Mutating a minibinder against the carrier domain of the nonribosomal peptide synthetase VlmS

The target, the VlmS carrier domain from Lecanicillium sp.: GSCRTTLGKVAADIFEMNVETLDWDMSFIQMGGDSILAIDFIVRCRDEGIWVDMMDLLTVDTLAELADSIDEQN

The starting design, a minibinder of 75 residues: SRAEEERKLEVGPEAAQSMLAEAKRVIGAGGEKVQEVEAEVEEAEASEEGSLEELIRVYAPILDKLVPLIVKAQQ

The predicted pose of the binder on its target:
């Protein structure tokens, strides 16, 4: 299955937006993320059983690529 | 649970070590900025562990310094 449902929900909560307004072609940083928000994002995802690597979250070009990378690991 | 809480407290330190290793790989361990951040990581690791709030306060600035080093080195 795809982890996008979880990633999208957590990102929408953190950035205080509707999940439908997420642009999956943006990076976490482009959406306004920083290391403080990244720690929160990772903790929330891990609580849902989704393992997100901090380096990937902060450096991958898009959330779509992040999701695909996580899905390949699982 | 206590074990789950302890794993959450490991996020910052784990990220700092992983990203420091990547910065050393792409820039070189002898790079001035890499050495400065390495010293900050070592100091943070020597300090007492604390709550998730304390972990965020200590490690977030370190991670913020590592991101541009990794990204710029890849250009």

The site on the target is almost entirely helical. Its hydrophobic residues are Ile29, Ile36, Ile39, Ile42, Val43, Met54, Met55 and Leu58, and its polar or charged ones are Ser35, Asp40, Arg46, Asp47, Thr59 and, in a loop, Asp53.

All structures and binding outcomes here are computer predictions, not measurements. Each variant mutates the binder and is built from, and compared with, the best design so far.

1. M19I and E22Q put a branched side chain at position 19 and remove a negative charge at 22, both in helix 1. The starting design has no reliable placement on the target, so the old residues have no assignable contacts. With these mutations, the binder is predicted to bind less strongly. Its placement remains uncertain, leaving no structural explanation, and the starting design stays.

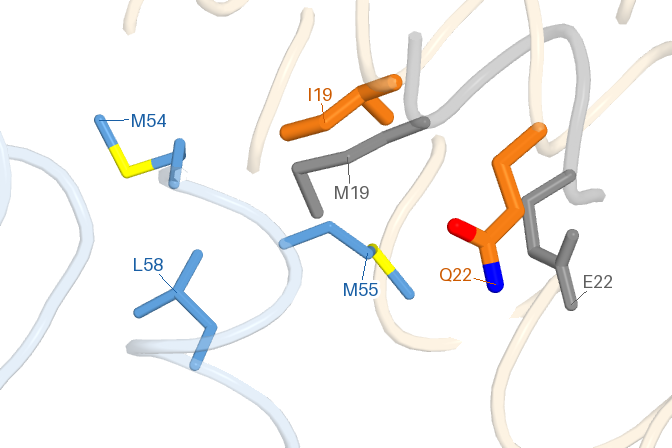
M19I and E22Q with target Met54, Met55 and Leu58; in close-ups the old side chain is gray, the new one orange and the target's residues blue. Dashes in these pictures mark polar contacts in a single prediction; the text counts only contacts that most of the models share.

2. S18I in helix 1 and I56W in helix 3 add hydrophobic bulk at two positions whose partners are unknown. Calculations indicate that the pair disfavors complex formation. No dependable binding geometry emerges to show why, and both are dropped.

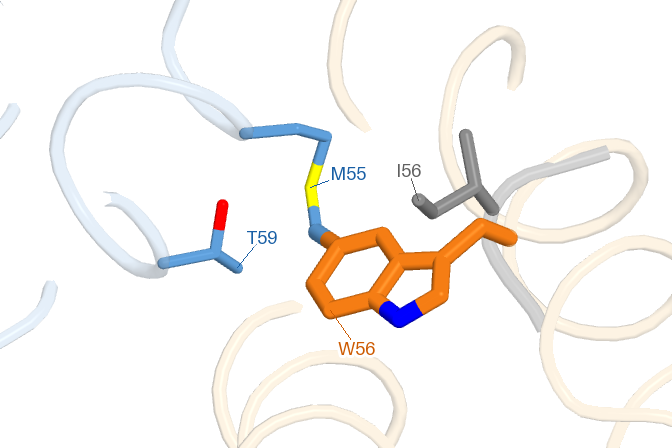
I56W with target Met55 and Thr59, the old binder superimposed on the new pose.

3. A60V and D64A make helix 3 more hydrophobic, enlarging an alanine and removing a carboxylate. As far as predicted binding goes, the combination is detrimental. The complex is again too uncertain to interpret, and neither mutation is kept.

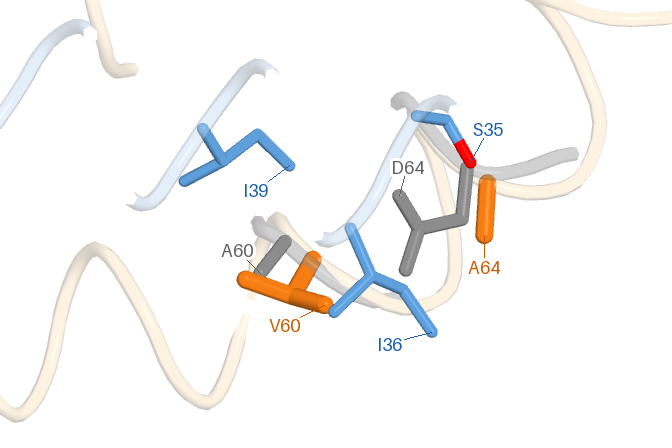
A60V and D64A with target Ser35, Ile36 and Ile39, the old binder superimposed on the new pose.

4. M19I returns with I56Y, which places an aromatic ring in helix 3. If the binder carries both, it is expected to bind more weakly. There are no trustworthy contacts to explain the loss, and the pair is discarded.

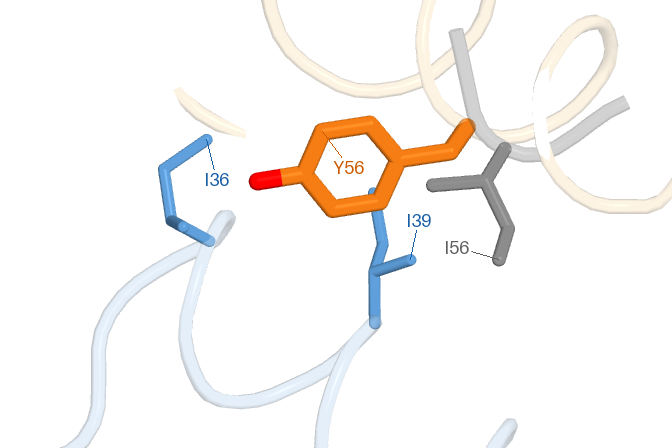
I56Y with target Ile36 and Ile39, the old binder superimposed on the new pose.

5. D64T alone exchanges a helix 3 aspartate for a neutral, branched residue with a hydroxyl group. The calculations suggest that it works against complex formation. The binder still has no clear position, so the cause is unknown, and Asp64 stays.

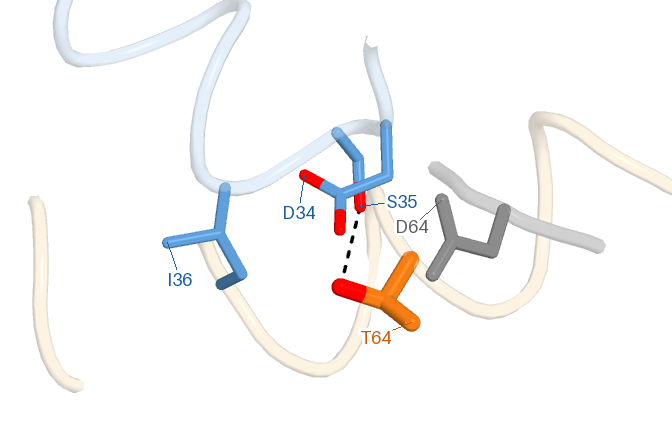
D64T with target Asp34, Ser35 and Ile36.

6. E22Q and D64T together remove one negative charge from helix 1 and another from helix 3. For modelled binding, this is harmful. The uncertain structure offers no reason, and the starting design remains the best design so far.

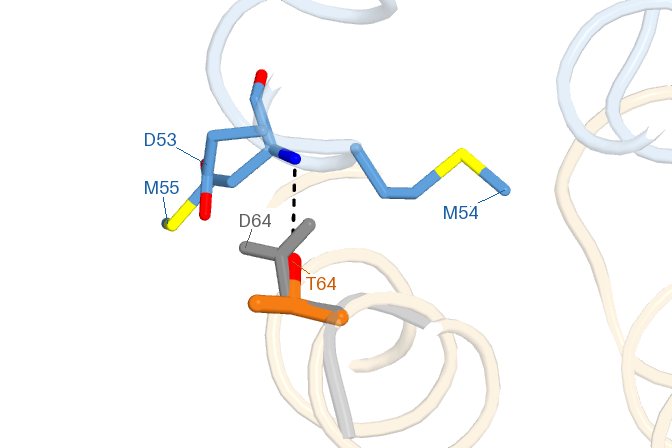
D64T with target Asp53, Met54 and Met55, the old binder superimposed on the new pose.

7. K8A and A15E make helix 1 more negative by removing a lysine and adding a glutamate. So mutated, the binder is predicted to hold the target less tightly. Its contacts cannot be read with confidence, and both mutations are dropped.

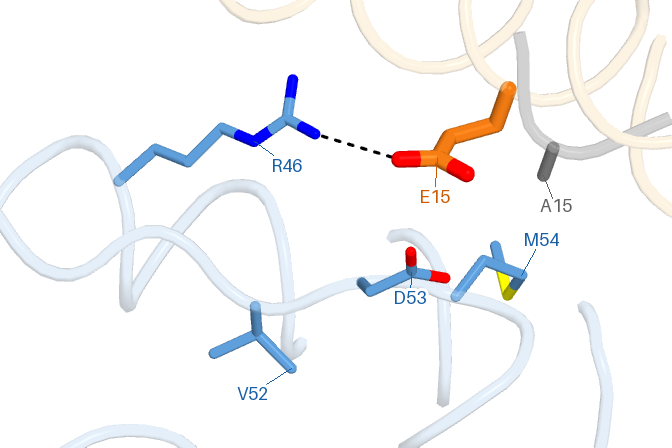
A15E with target Arg46, Val52, Asp53 and Met54.

8. L63I replaces a helix 3 leucine, whose contacts are unknown, with its isomer, moving the branch closer to the backbone. Calculations indicate that this strongly favors complex formation. The binder now has a well-defined position, with its Ile63 resting against target Ser35, Ile39 and Met54. Since size and hydrophobicity hardly change, the likely cause is a shape that better fits this mostly nonpolar patch. L63I is carried forward.

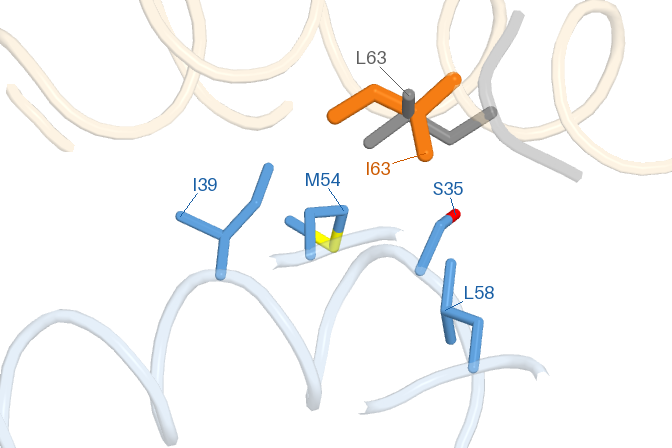
L63I with target Ser35, Ile39, Met54 and Leu58.

9. V67K puts a long, charged side chain in helix 3, where valine lies against target Met55 and Leu58. In terms of predicted binding, it is highly detrimental. Lys67 touches target Leu58 and Thr59 and hydrogen bonds to the Leu58 backbone, but the Met55 contact is gone. In this setting, the new bond may not repay the lost packing and the cost of drawing a charge partly out of water. The variant is set aside.

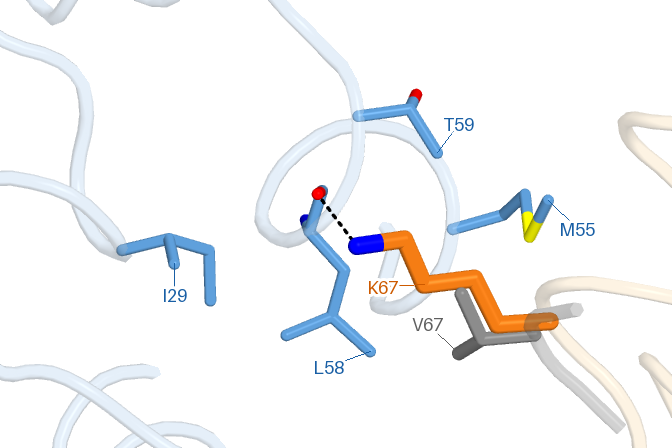
V67K with target Ile29, Met55, Leu58 and Thr59.

10. V11I enlarges a helix 1 valine nestled among target Ile39, Ile42, Val43 and Arg46, while D64G removes the helix 3 side chain that hydrogen bonds to target Ser35. With both, the binder is expected to bind far less strongly. It also loses its defined position. Crowding at 11, the missing hydrogen bond or a helix loosened by glycine could each contribute, and neither mutation is kept.

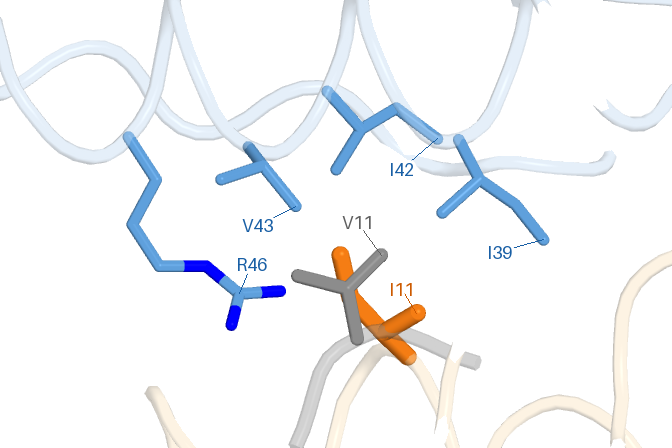
V11I with target Ile39, Ile42, Val43 and Arg46.

11. V11D gives that same valine's position a negative charge, and A60H enlarges a helix 3 alanine that touches target Ser35 and Ile36 and hydrogen bonds to Ser35 through its backbone. The calculations strongly disfavor this complex. No reliable placement survives. A carboxylate among hydrophobic groups and a ring at a close approach are both plausible causes, but their effects cannot be separated. Both are dropped.

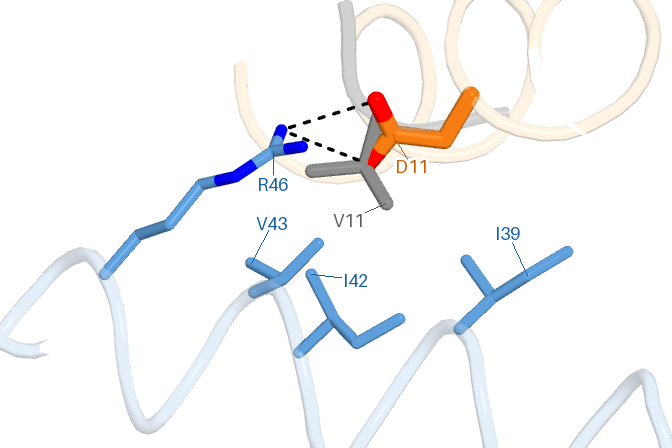
V11D with target Ile39, Ile42, Val43 and Arg46.

12. K8M and E14N neutralize two helix 1 residues. Lys8 touches target Val43 and forms a salt bridge with target Asp47, while Glu14 forms one with target Arg46. For predicted binding, the pair is very damaging. Met8 lies against target Ile39 and Val43, Asn14 finds no lasting partner, and both salt bridges disappear. Binder Glu4 also comes near the like charge of target Asp47, and packing shifts around target Val43, Met54 and Met55. Lost polar contacts and added repulsion probably outweigh the new packing, and the variant is discarded.

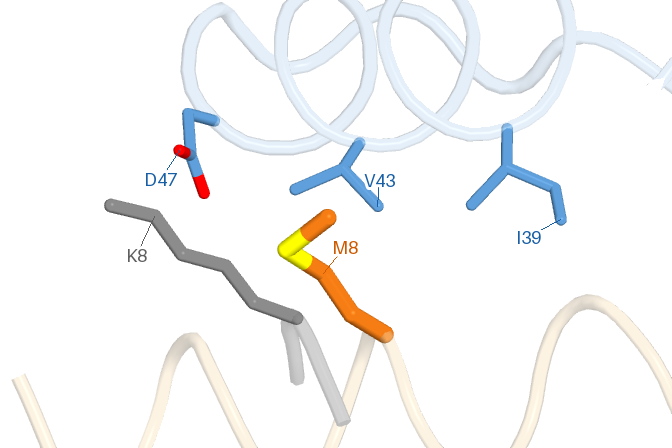
K8M with target Ile39, Val43 and Asp47.

13. G12A adds a methyl group to a helix 1 glycine that only grazes target Ile39, and V67K again replaces the valine beside target Met55 and Leu58. If the binder takes both, it is predicted to bind more strongly. Ala12 now sits against target Ile39, and Lys67 retains contact with Met55 and Leu58 while hydrogen bonding to the Leu58 backbone. This design differs from variant 9 only by G12A, so alanine makes the difference when lysine is present. It may fill a small gap or steady helix 1, letting the lysine settle more favorably. Both mutations are carried forward.

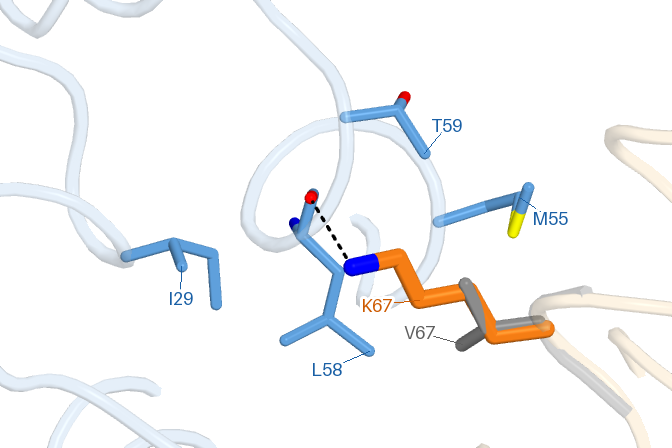
V67K with target Ile29, Met55, Leu58 and Thr59.

14. R57H and P61G change two helix 3 residues, neither of which consistently touches the target. Calculations indicate that together they greatly favor complex formation. His57 meets target Ile36, while Gly61 makes no persistent contact. Target Ile36 also gains contact with binder Ala60 and loses it with binder Ile56, and binder Lys8 moves from target Val43 to Ile39. The ring may cover Ile36 usefully, or removing proline may let the helix seat better; neither mutation is tested alone. Both join the best design so far.

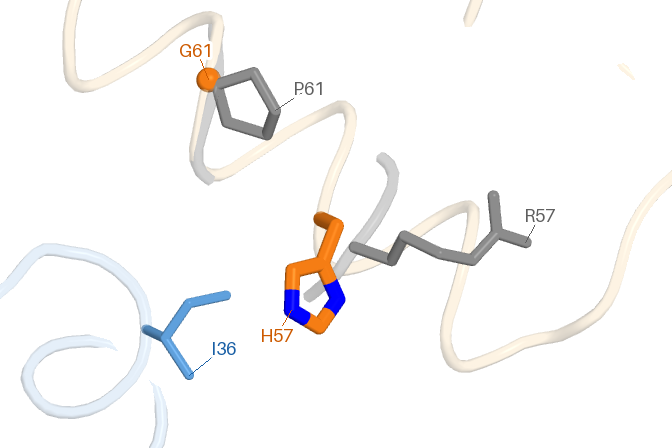
R57H and P61G with target Ile36.

15. R7Q neutralizes the helix 1 arginine that forms a salt bridge with target Asp47. As far as predicted binding goes, the mutation is roughly neutral. Gln7 hydrogen bonds to target Asp47 and touches Val43, and binder Val11 picks up target Ile39. These contacts apparently compensate for the lost charge pair. Without a clear gain, Arg7 stays.

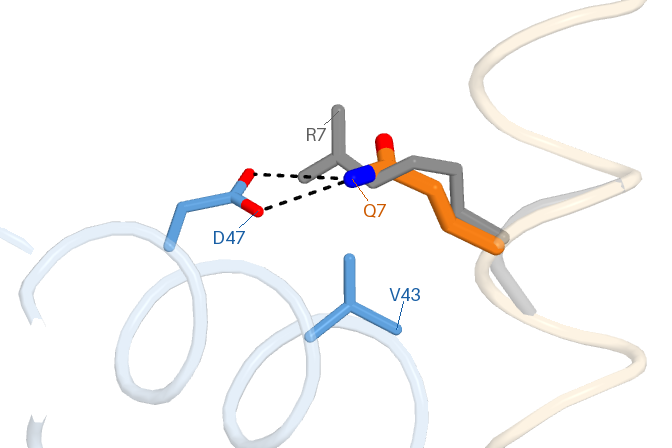
R7Q with target Val43 and Asp47.

16. A12Y puts a large aromatic side chain in helix 1, where alanine meets target Ile39. With this mutation, the binder is expected to bind much more weakly. Its placement becomes uncertain, so no new contacts can be assigned. The space beside Ile39 probably admits a methyl group but not a ring, and Ala12 is retained.

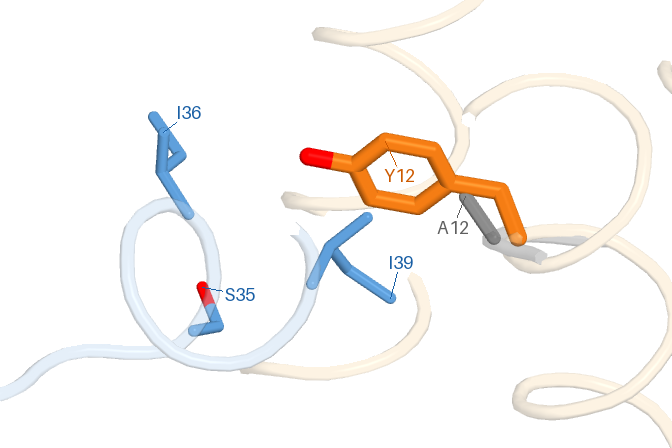
A12Y with target Ser35, Ile36 and Ile39.

17. E14Q replaces the helix 1 glutamate paired with target Arg46 by an amide of similar length. The calculations show little effect on complex formation. Gln14 hydrogen bonds to Arg46, and binder Val11 again gains target Ile39. Reach may matter more than charge here, since the shorter asparagine of variant 12 loses the contact, although K8M complicates that comparison. Glu14 stays.

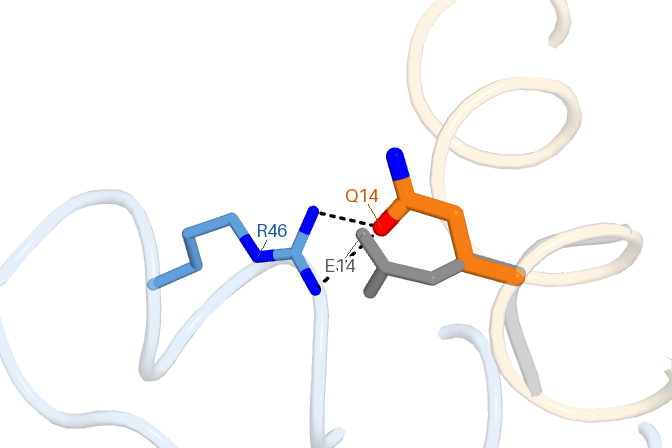
E14Q with target Arg46.

18. H57N and D64T alter two helix 3 residues, the histidine against target Ile36 and the aspartate hydrogen bonded to target Ser35. For modelled binding, the pair is about neutral. Asn57 only brushes Ile36, Thr64 preserves the bond to Ser35, and binder Ala60 loses its backbone bond to that serine. This suggests that the histidine's packing is not essential. D64T is unfavorable in the starting design, so its effect seems to depend on the surrounding sequence. Neither mutation is adopted.

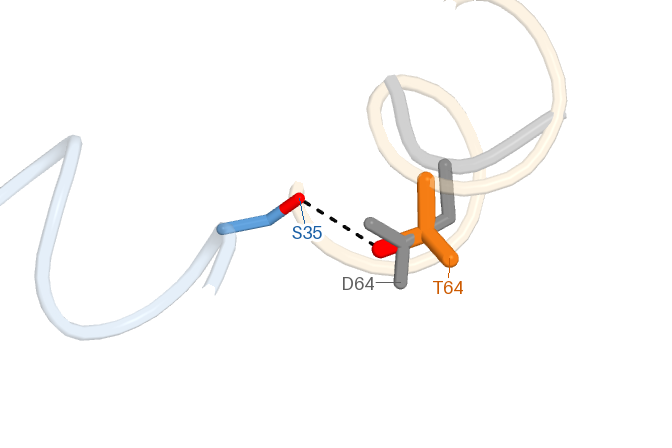
D64T with target Ser35.

The best design overall is variant 14, which carries G12A, R57H, P61G, L63I and V67K. It has a confidently modelled interface and is predicted to bind far better than the starting design.

Its sequence: SRAEEERKLEVAPEAAQSMLAEAKRVIGAGGEKVQEVEAEVEEAEASEEGSLEELIHVYAGIIDKLKPLIVKAQQ

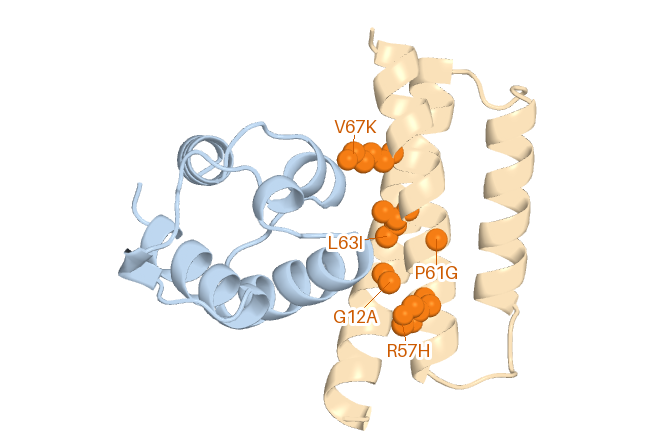
The whole final complex, with the target pale blue, the binder pale orange and the side chains that differ from the start as orange spheres.

Against this target, the predictions favor two helices presenting a closely fitted hydrophobic center. Binder position 63 has the clearest preference, isoleucine over leucine, against target Ser35, Ile39 and Met54. On helix 1, compact side chains suit the surface: Val11 against target Ile42 and Val43, and Ala12 against target Ile39. Binder Ala15 and Met19 cover target Met54, binder Ile70 covers target Met55, and binder Lys8 lies along target Ile39 and Asp40. Near target Ile36, the favored arrangement is a small Ala60 with His57 and Gly61, though the histidine appears replaceable.

Around this center, the predictions favor polar side chains that reach their partners: binder position 7 to target Asp47, 14 to Arg46 and 64 to Ser35. At either 7 or 14, a glutamine hydrogen bond serves about as well as a salt bridge. Binder Lys67 can span target Met55, Leu58 and Thr59 and bond to the Leu58 backbone, but it fares well only alongside Ala12.

The predictions argue directly against a bulky ring at 12 and against lysine at 67 while 12 is glycine. On the weaker evidence of paired mutations, they also discourage extra size or charge at 11, a larger residue at 60, stripping the hydrogen-bonding group from 64, and giving up the polar contacts of 8 and 14 together.